# Binder replacements against a phage tail assembly protein

The target is a phage tail assembly protein.

Target sequence: MNPMQPDPAANDSQADASAAAAIAAPDHDDPATHTLDTPLVRGNQTITSITLRKPKSGELRGVSLSDLVSLDVVALSKVLPRISSPMLTEADVAAIDPADLVQLGGIFAGFLMPKAVKSRLASQTA

Starting binder: SYEEIYDFYKRILREQKGPQADQISRNFAIILKINGLLEDVREYAEQQEDENARLLLKYIEEAQ

In silico complex, binder last:
């Protein structure tokens, strides 16, 4: 068994394959984490960051296109609890600082936009 | 594609009732910035001649 401790340059082909896979990965589909500018205190907990995942179709029930761009607490209280980690309640969403809520709303809206970010690497040169 | 994102923006404008186009466009530009799409969509919008593109470009510039 040869534990390959090779010259780093000679064995970077595994890293190249990982980099190629990364450009194929959907940027808008990966969970996104926002570090809160104003930590959220609930009970004895202090939440300093929130991760959002792409919602499933059933989780968008009752969400309109206007809700998507509103960036306000009422619209976001419908959806953020369904897709957040740590799991938020509607009360938690109402207590989030407005600047942080805008960031979270933007991440959510990004999941629902047409997937254009990958086209920089694929369609613009193809 | 950026064309699809721009068409998506125009659909949102048509869904809104009343004169809220400025607020929609401001929010959309913020959403583009948060998602790293601001400059690519700006380049596409600059090629368009309609008033929706001019409005979005105003708020894209403001969001930078």
């Amino acid at each position: 068994m040869n534990p390959m401790q090779p010259d780093p340059a000679a064995n970077d082909s595994q890293a190249d394959a990982s980099a190629a896979a990364a450009i194929a990965a959907p940027d808008h589909d990966d969970p996104a984490t926002h570090t809160l500018d104003t930590p959220l205190v609930r009970g004895n907990q202090t939440i300093t960051s929130i991760t959002l995942r792409k919602p499933k179709s059933g989780e968008l029930r009752g969400v309109s296109l206007s809700d998507l761009v509103s960036l306000d607490v009422v619209a976001l209280s419908k959806v953020l609890p369904r897709i957040s980690s740590p799991m938020l309640t509607e009360a938690d969403v109402a207590a989030i600082d407005p600047a942080d809520l805008v960031q979270l709303g933007g991440i959510f809206a990004g999941f629902l936009m047409p997937k254009a970010v990958k086209s920089r690497l694929a369609s613009q040169t193809a | 594609s950026y064309e699809e994102i721009y068409d998506f923006y125009k659909r949102i404008l048509r869904e809104q009732k009343g004169p809220q186009a400025d607020q929609i466009s401001r929010n959309f530009a913020i959403i583009l910035k948060i998602n790293g799409l601001l400059e690519d969509v700006r380049e596409y919008a600059e090629q368009q001649e309609d008033e929706n593109a001019r409005l979005l470009l105003k708020y894209i510039e403001e969001a930078q």

All structures and changes in binding described here are computed, not measured.

## Contacts around target Leu65, Val69 and Leu71

I'm tempted to drop the binder mutant p.Arg11Lys from the panel. Would that mean missing a better binder?

Prediction: No, it should bind about as well as the starting design, which stays in place. Arg11, on binder helix 1, only grazes target Leu65, whereas lysine rests against it. Both side chains are long and positive, which may explain why the closer contact matters so little.

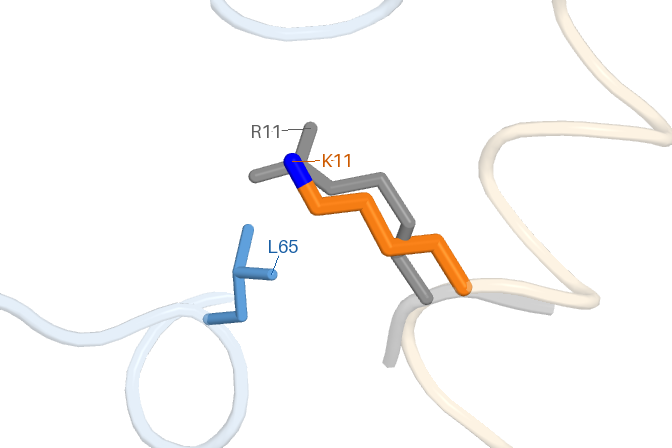
Binder p.Arg11Lys beside target Leu65, with the old side chain gray, the new one orange and the target blue. Only one of the repeated predictions is pictured each time, with dashes for its possible hydrogen bonds; the description keeps to bonds found in a majority of the models.

Would swapping the starting design for p.Ile24Val improve our hit?

Prediction: Yes, an improvement is expected, and Val24 is carried forward. On binder helix 2, Ile24 lies against target Val69, while valine, one carbon smaller, makes no lasting target contact. The contacts do not explain the gain.

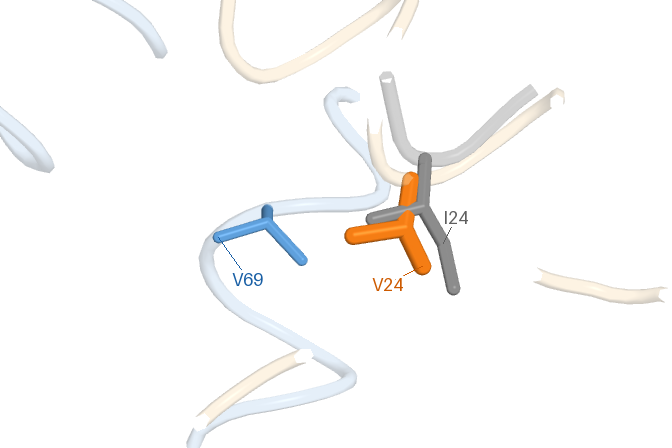
Binder p.Ile24Val with target Val69.

Is p.Tyr2Ser together with p.Ile30Trp harmful or helpful?

Prediction: Very harmful, apparently, compared with the best design so far. Binder Ser2 gives up the tyrosine's contact with target Ala116, and the bulky Trp30 meets target Val102 in place of Leu71. Binder Gln16 gains a hydrogen bond to target Ser66, but the backbone hydrogen bond between binder Ser1 and target Lys115 disappears, as does packing by binder Asn27 and Asn35. Either replacement could be responsible.

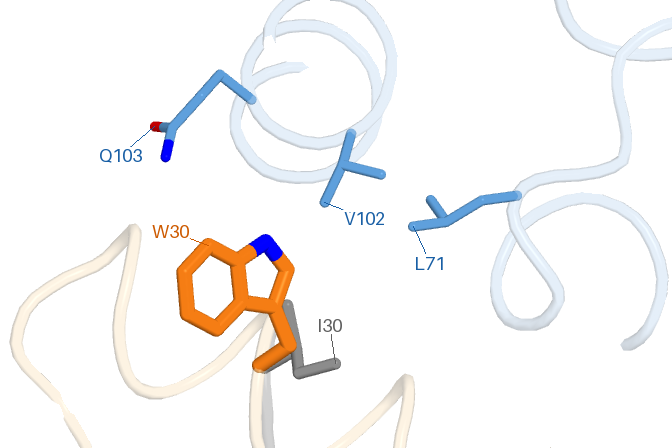
Binder p.Ile30Trp among target Leu71, Val102 and Gln103.

Is p.Glu4Thr with p.Ile12Tyr something I'd regret ordering?

Prediction: Probably; computed binding gets much worse. Binder Tyr12 retains the isoleucine's contacts with target Leu65 and Val69 and adds a hydrogen bond to target Ser66, while binder position 4 moves from target Pro114 to Val117. The binder shifts, parting its Phe8 from target Pro114 and its Ser1 from target Lys115. The larger ring may not fit the original arrangement, though its effect is not isolated.

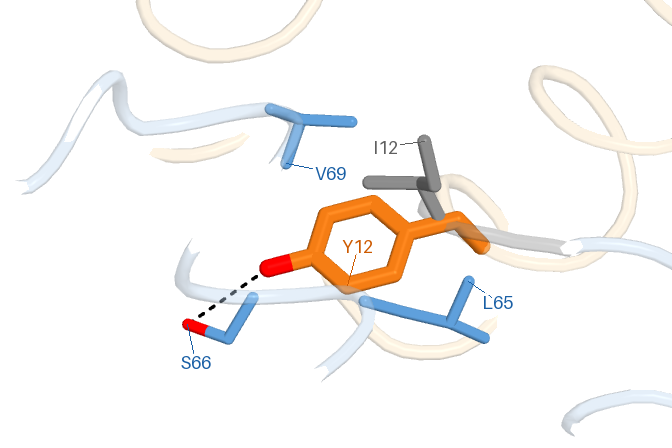
Binder p.Ile12Tyr near target Leu65, Ser66 and Val69, with the old binder overlaid on the new pose.

As we decide which designs to keep, should p.Glu15Lys with p.Phe28Tyr bind worse than the best design so far?

Prediction: Yes, it should bind far worse. Binder position 15 trades a faint contact with target Leu65 for one with target Ser66. Binder Tyr28 still meets target Met113, but binder Asn35 no longer does, and binder Ile30 leaves target Leu71. A hydroxyl beside a nonpolar methionine could be costly, as could the charge reversal.

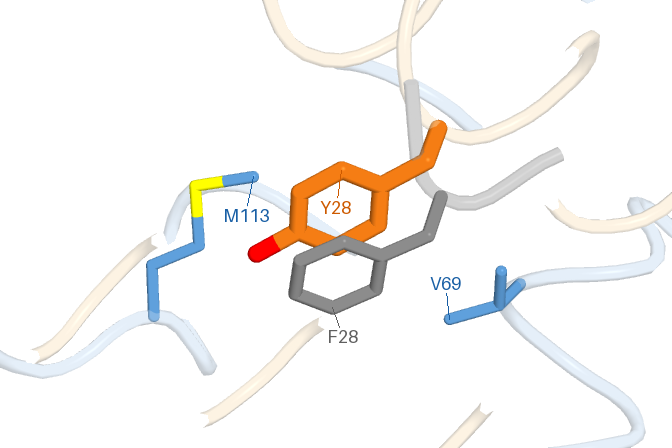
Binder p.Phe28Tyr beside target Val69 and Met113.

Would dropping the mutant with p.Glu4Asp and p.Ile12Gly mean missing a better binder?

Prediction: No, drop it; modelled binding declines sharply. Binder Asp4 keeps the contact with target Pro114, but Gly12 hardly reaches target Leu65 and Val69. Binder Phe8 and Phe28 now meet target Val69, while binder Asn27 loses its hydrogen bond to that residue's backbone. Glycine removes a nonpolar side chain and tends to loosen helices, making it a plausible but unproven cause.

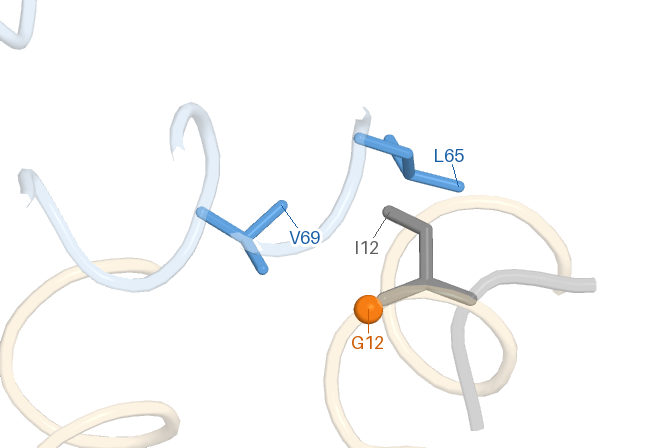
Binder p.Ile12Gly with target Leu65 and Val69.

Would trading the best design so far for p.Glu4Lys with p.Ile12Pro improve our hit?

Prediction: No, a setback is expected. Binder Lys4 still meets target Pro114, and binder Pro12 still meets target Leu65 and Val69. However, binder Ser1 and Ile30 lose their respective holds on target Lys115 and Leu71. Proline lacks the backbone NH that a helix needs and may distort helix 1, although the charge reversal could also contribute.

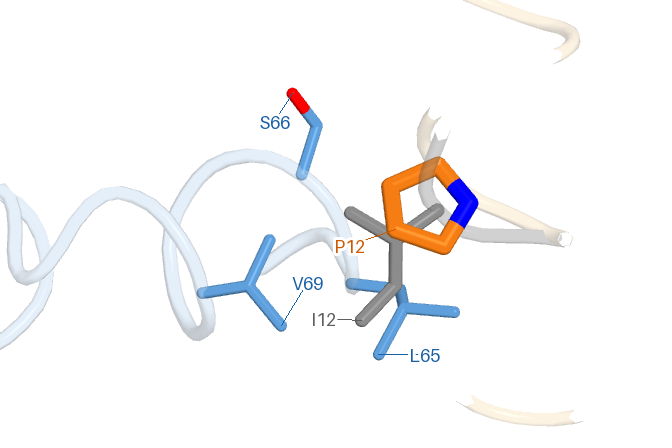
Binder p.Ile12Pro near target Leu65, Ser66 and Val69, with the old binder overlaid on the new pose.

Is p.Glu3Met combined with p.Gln16Met harmful or helpful?

Prediction: Helpful, apparently, and both methionines join Val24 in the best design so far. Binder position 3 has no persistent target contact before or after. Binder Met16 settles against target Ser66, which glutamine only brushes. A flexible, less polar side chain may suit this spot, but neither replacement can be credited alone.

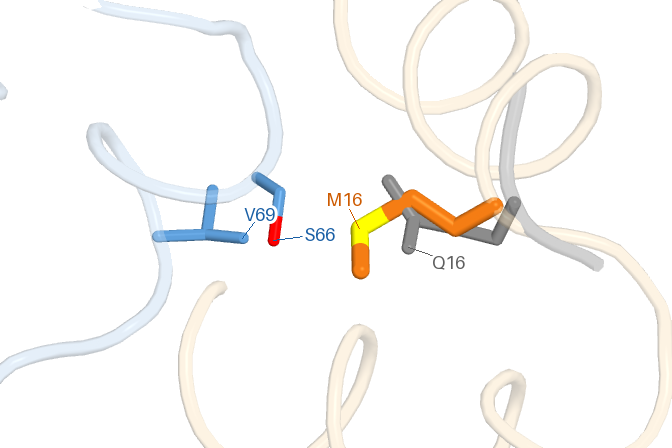
Binder p.Gln16Met beside target Ser66 and Val69.

## The target surface from Val102 to Arg120

Would I regret ordering p.Ile34Gln with p.Asn35Val?

Prediction: Probably; predicted binding is far weaker. Beforehand, binder Ile34 covers target Val102, Gln103 and Gly106, while binder Asn35 hydrogen-bonds to the backbone of target Gly106 and touches target Met113. The mutant cannot be placed reliably, so its contacts are unknown. Glutamine brings polarity to a packing position, and valine's side chain cannot hydrogen-bond; either might matter.

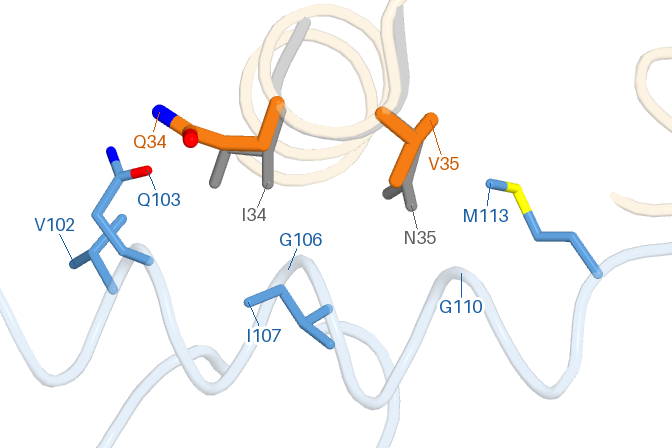
Binder p.Ile34Gln and p.Asn35Val overlaid on the earlier design's pose, near target Val102, Gln103, Gly106 and Met113.

We are choosing designs to keep, so may I ask whether p.Phe28Met should bind worse than the best design so far?

Prediction: Yes, it should be much worse. Binder Phe28 presses against target Met113, whereas methionine only skims target Met113 and Val69. Binder Ser1, Glu15 and Ile30 also lose contacts. Together with the tyrosine mutant, this suggests that the site prefers a rigid, wholly nonpolar ring.

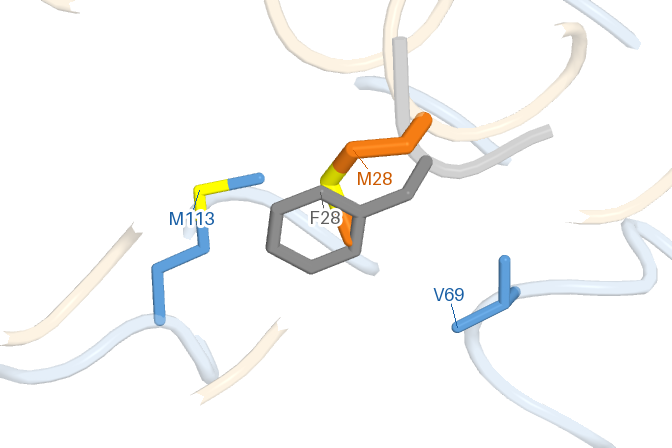
Binder p.Phe28Met with target Val69 and Met113.

I'm inclined to leave p.Ser1Trp off the panel. Would I miss a better binder?

Prediction: No, leave it off; computed binding falls steeply. Binder Trp1 lies against target Ala116, Ser119 and Arg120, but the serine's backbone hydrogen bond to target Lys115 is gone. Binder Tyr2, Ile30 and Asn35 lose packing too. Accommodating the large ring may displace the binder's backbone, costing more than the new contacts return.

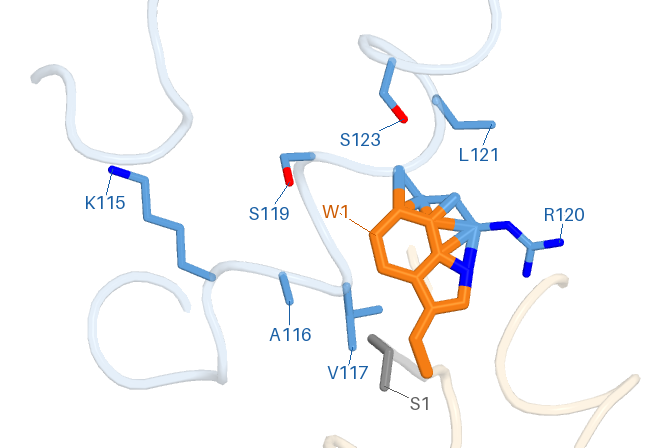
Binder p.Ser1Trp near target Lys115, Ala116, Ser119 and Arg120.

Would switching from the best design so far to p.Asn35His improve our hit?

Prediction: No, a large setback is expected. No dependable bound arrangement emerges, so the histidine's contacts cannot be described. Binder Asn35 offers a compact amide to the backbone of target Gly106 while touching target Met113. A ring may be unable to match that close fit, and here the replacement acts alone.

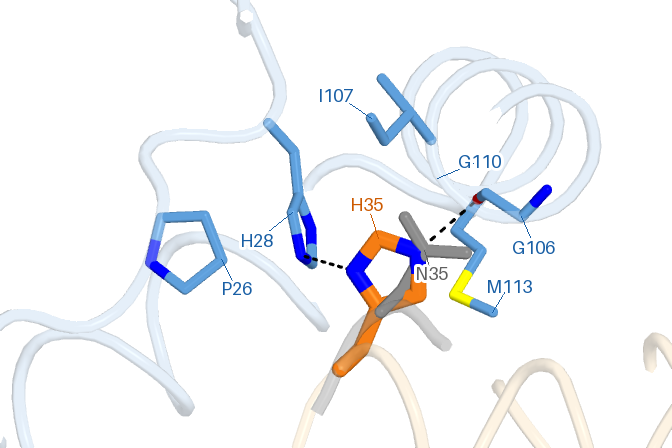
Binder p.Asn35His among target His28, Gly106, Gly110 and Met113.

## The two binder helices across the site

Is p.Glu15Arg harmful or helpful?

Prediction: Very harmful, apparently. In the best design so far, binder Glu15 rests on target Leu65, but arginine finds no stable contact. Binder Ile12 also leaves target Leu65, and binder Asn27 and Ile30 leave target Leu71. Given the earlier Lys15 mutant, positive charge may be unwelcome here, although the contacts reveal no charged target partner.

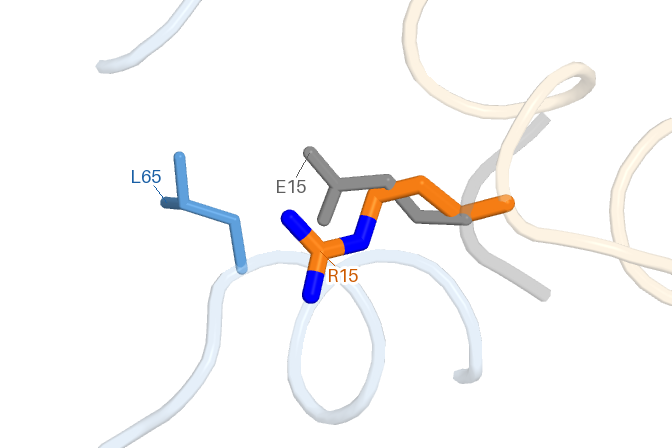
Binder p.Glu15Arg with target Leu65.

Is p.Ile31Ala something I'd regret ordering, binding-wise?

Prediction: Probably; modelled binding gets far worse. Binder Ile31 spans target Val69, Leu71, Ala109 and Met113, joining both halves of the nonpolar patch. Alanine only brushes target Gly106, Ala109 and Met113, and binder Asn27 loses its hydrogen bond to target Val69. The methyl group likely leaves a gap that new packing by binder Phe8 and Ile34 cannot offset.

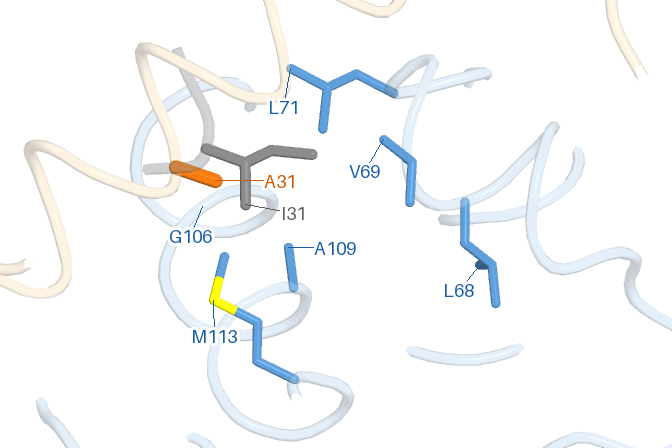
Binder p.Ile31Ala among target Val69, Leu71, Ala109 and Met113.

For our shortlist, should p.Arg11His bind worse than the best design so far?

Prediction: Yes, weaker binding is expected. Histidine, like arginine, scarcely reaches target Leu65. Elsewhere, binder Val24 picks up target Val69 as binder Ile31 loses it, and binder Ile30 and Asn35 lose packing. Since lysine is tolerated, a long, positive side chain may suit this position, but the local contacts do not show why.

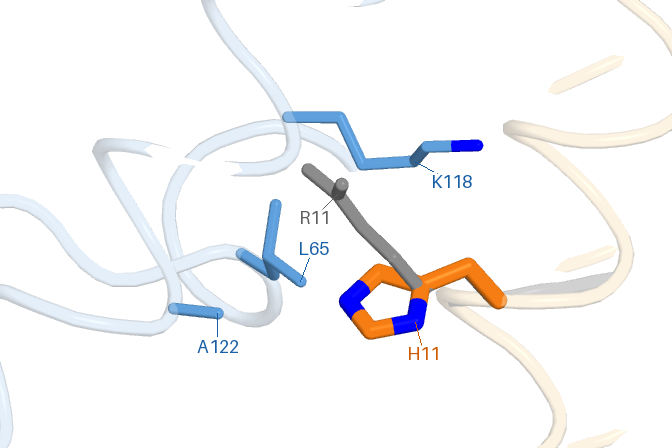
Binder p.Arg11His near target Leu65, Lys118 and Ala122, with the old binder overlaid on the new pose.

If I drop the mutant carrying p.Tyr2Phe and p.Asn35Gln, am I missing a better binder?

Prediction: No, drop it; predicted binding declines greatly. Binder Phe2 only grazes target Ala116 and Arg120, whereas tyrosine sits against Ala116. Binder Gln35 preserves the hydrogen bond to target Gly106 but contacts target Gly110 instead of Met113. Binder Glu15 and Ile30 also lose packing. The amide's reach may matter as much as its chemistry, though the missing tyrosine hydroxyl could share the blame.

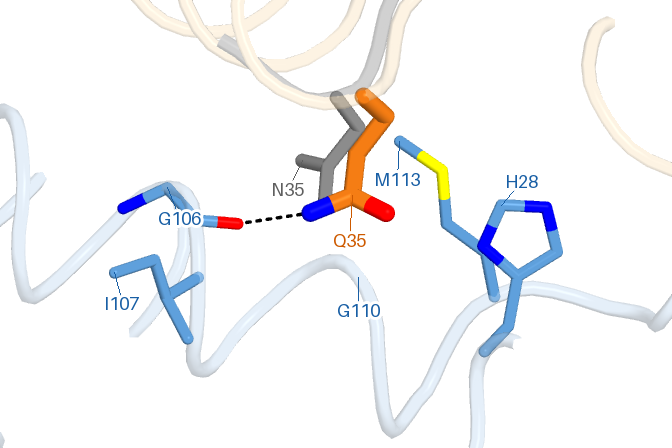
Binder p.Asn35Gln beside target Gly106, Gly110 and Met113.

Would exchanging the best design so far for p.Ile12Leu with p.Met16Leu improve our hit?

Prediction: No, it should be a setback. Binder Leu12 keeps the contacts with target Leu65 and Val69, and binder Leu16 keeps the one with target Ser66. Unchanged partners leave the decline unexplained, though side-chain shape may matter at either position.

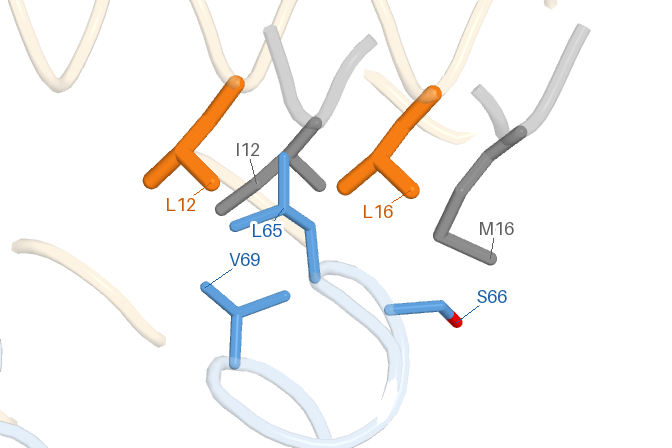
Binder p.Ile12Leu and p.Met16Leu with target Leu65, Ser66 and Val69.

## The whole interface

The best design overall carries p.Glu3Met, p.Gln16Met and p.Ile24Val. It is predicted to bind better than the starting design, and its interface is modelled with confidence.

Final binder: SYMEIYDFYKRILREMKGPQADQVSRNFAIILKINGLLEDVREYAEQQEDENARLLLKYIEEAQ

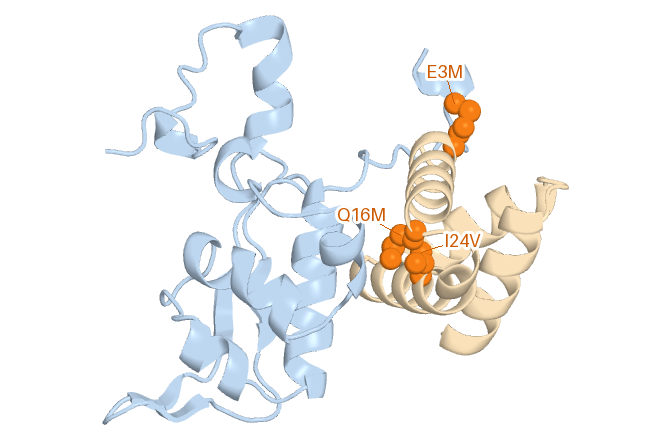
The final complex, with the target pale blue, the binder pale orange and the side chains changed by p.Glu3Met, p.Gln16Met and p.Ile24Val as orange spheres.

The predictions favor a binder that covers target Leu65, Val69, Leu71 and Met113 with closely fitting nonpolar side chains. On binder helix 2, that means a branched Ile31 and an aromatic Phe28, supported by Ile30, Leu32 and Ile34. On binder helix 1, Phe8 links target Leu65 to Met113 and Pro114, and Ile12 covers target Leu65 and Val69. Every alternative tried at binder position 12 fares worse, although always alongside another replacement.

The favored hydrogen bonds go to the target's backbone: binder Ser1 to target Lys115, binder Asn27 to target Val69 and Ser70, and binder Asn35 to target Gly106. A small first residue and a short amide at position 35 appear to suit these bonds. The predictions also favor binder Val24 and the Met3 and Met16 pair, while retaining Tyr2, Glu15 and either arginine or lysine at position 11.

They argue against shrinking binder Ile31, removing the ring of Phe28, replacing Asn35, or placing tryptophan at position 1 or a positive charge at position 15. A new local contact is not enough, since mutants predicted to bind worse often lose others across the interface, especially that of binder Ile30 with target Leu71.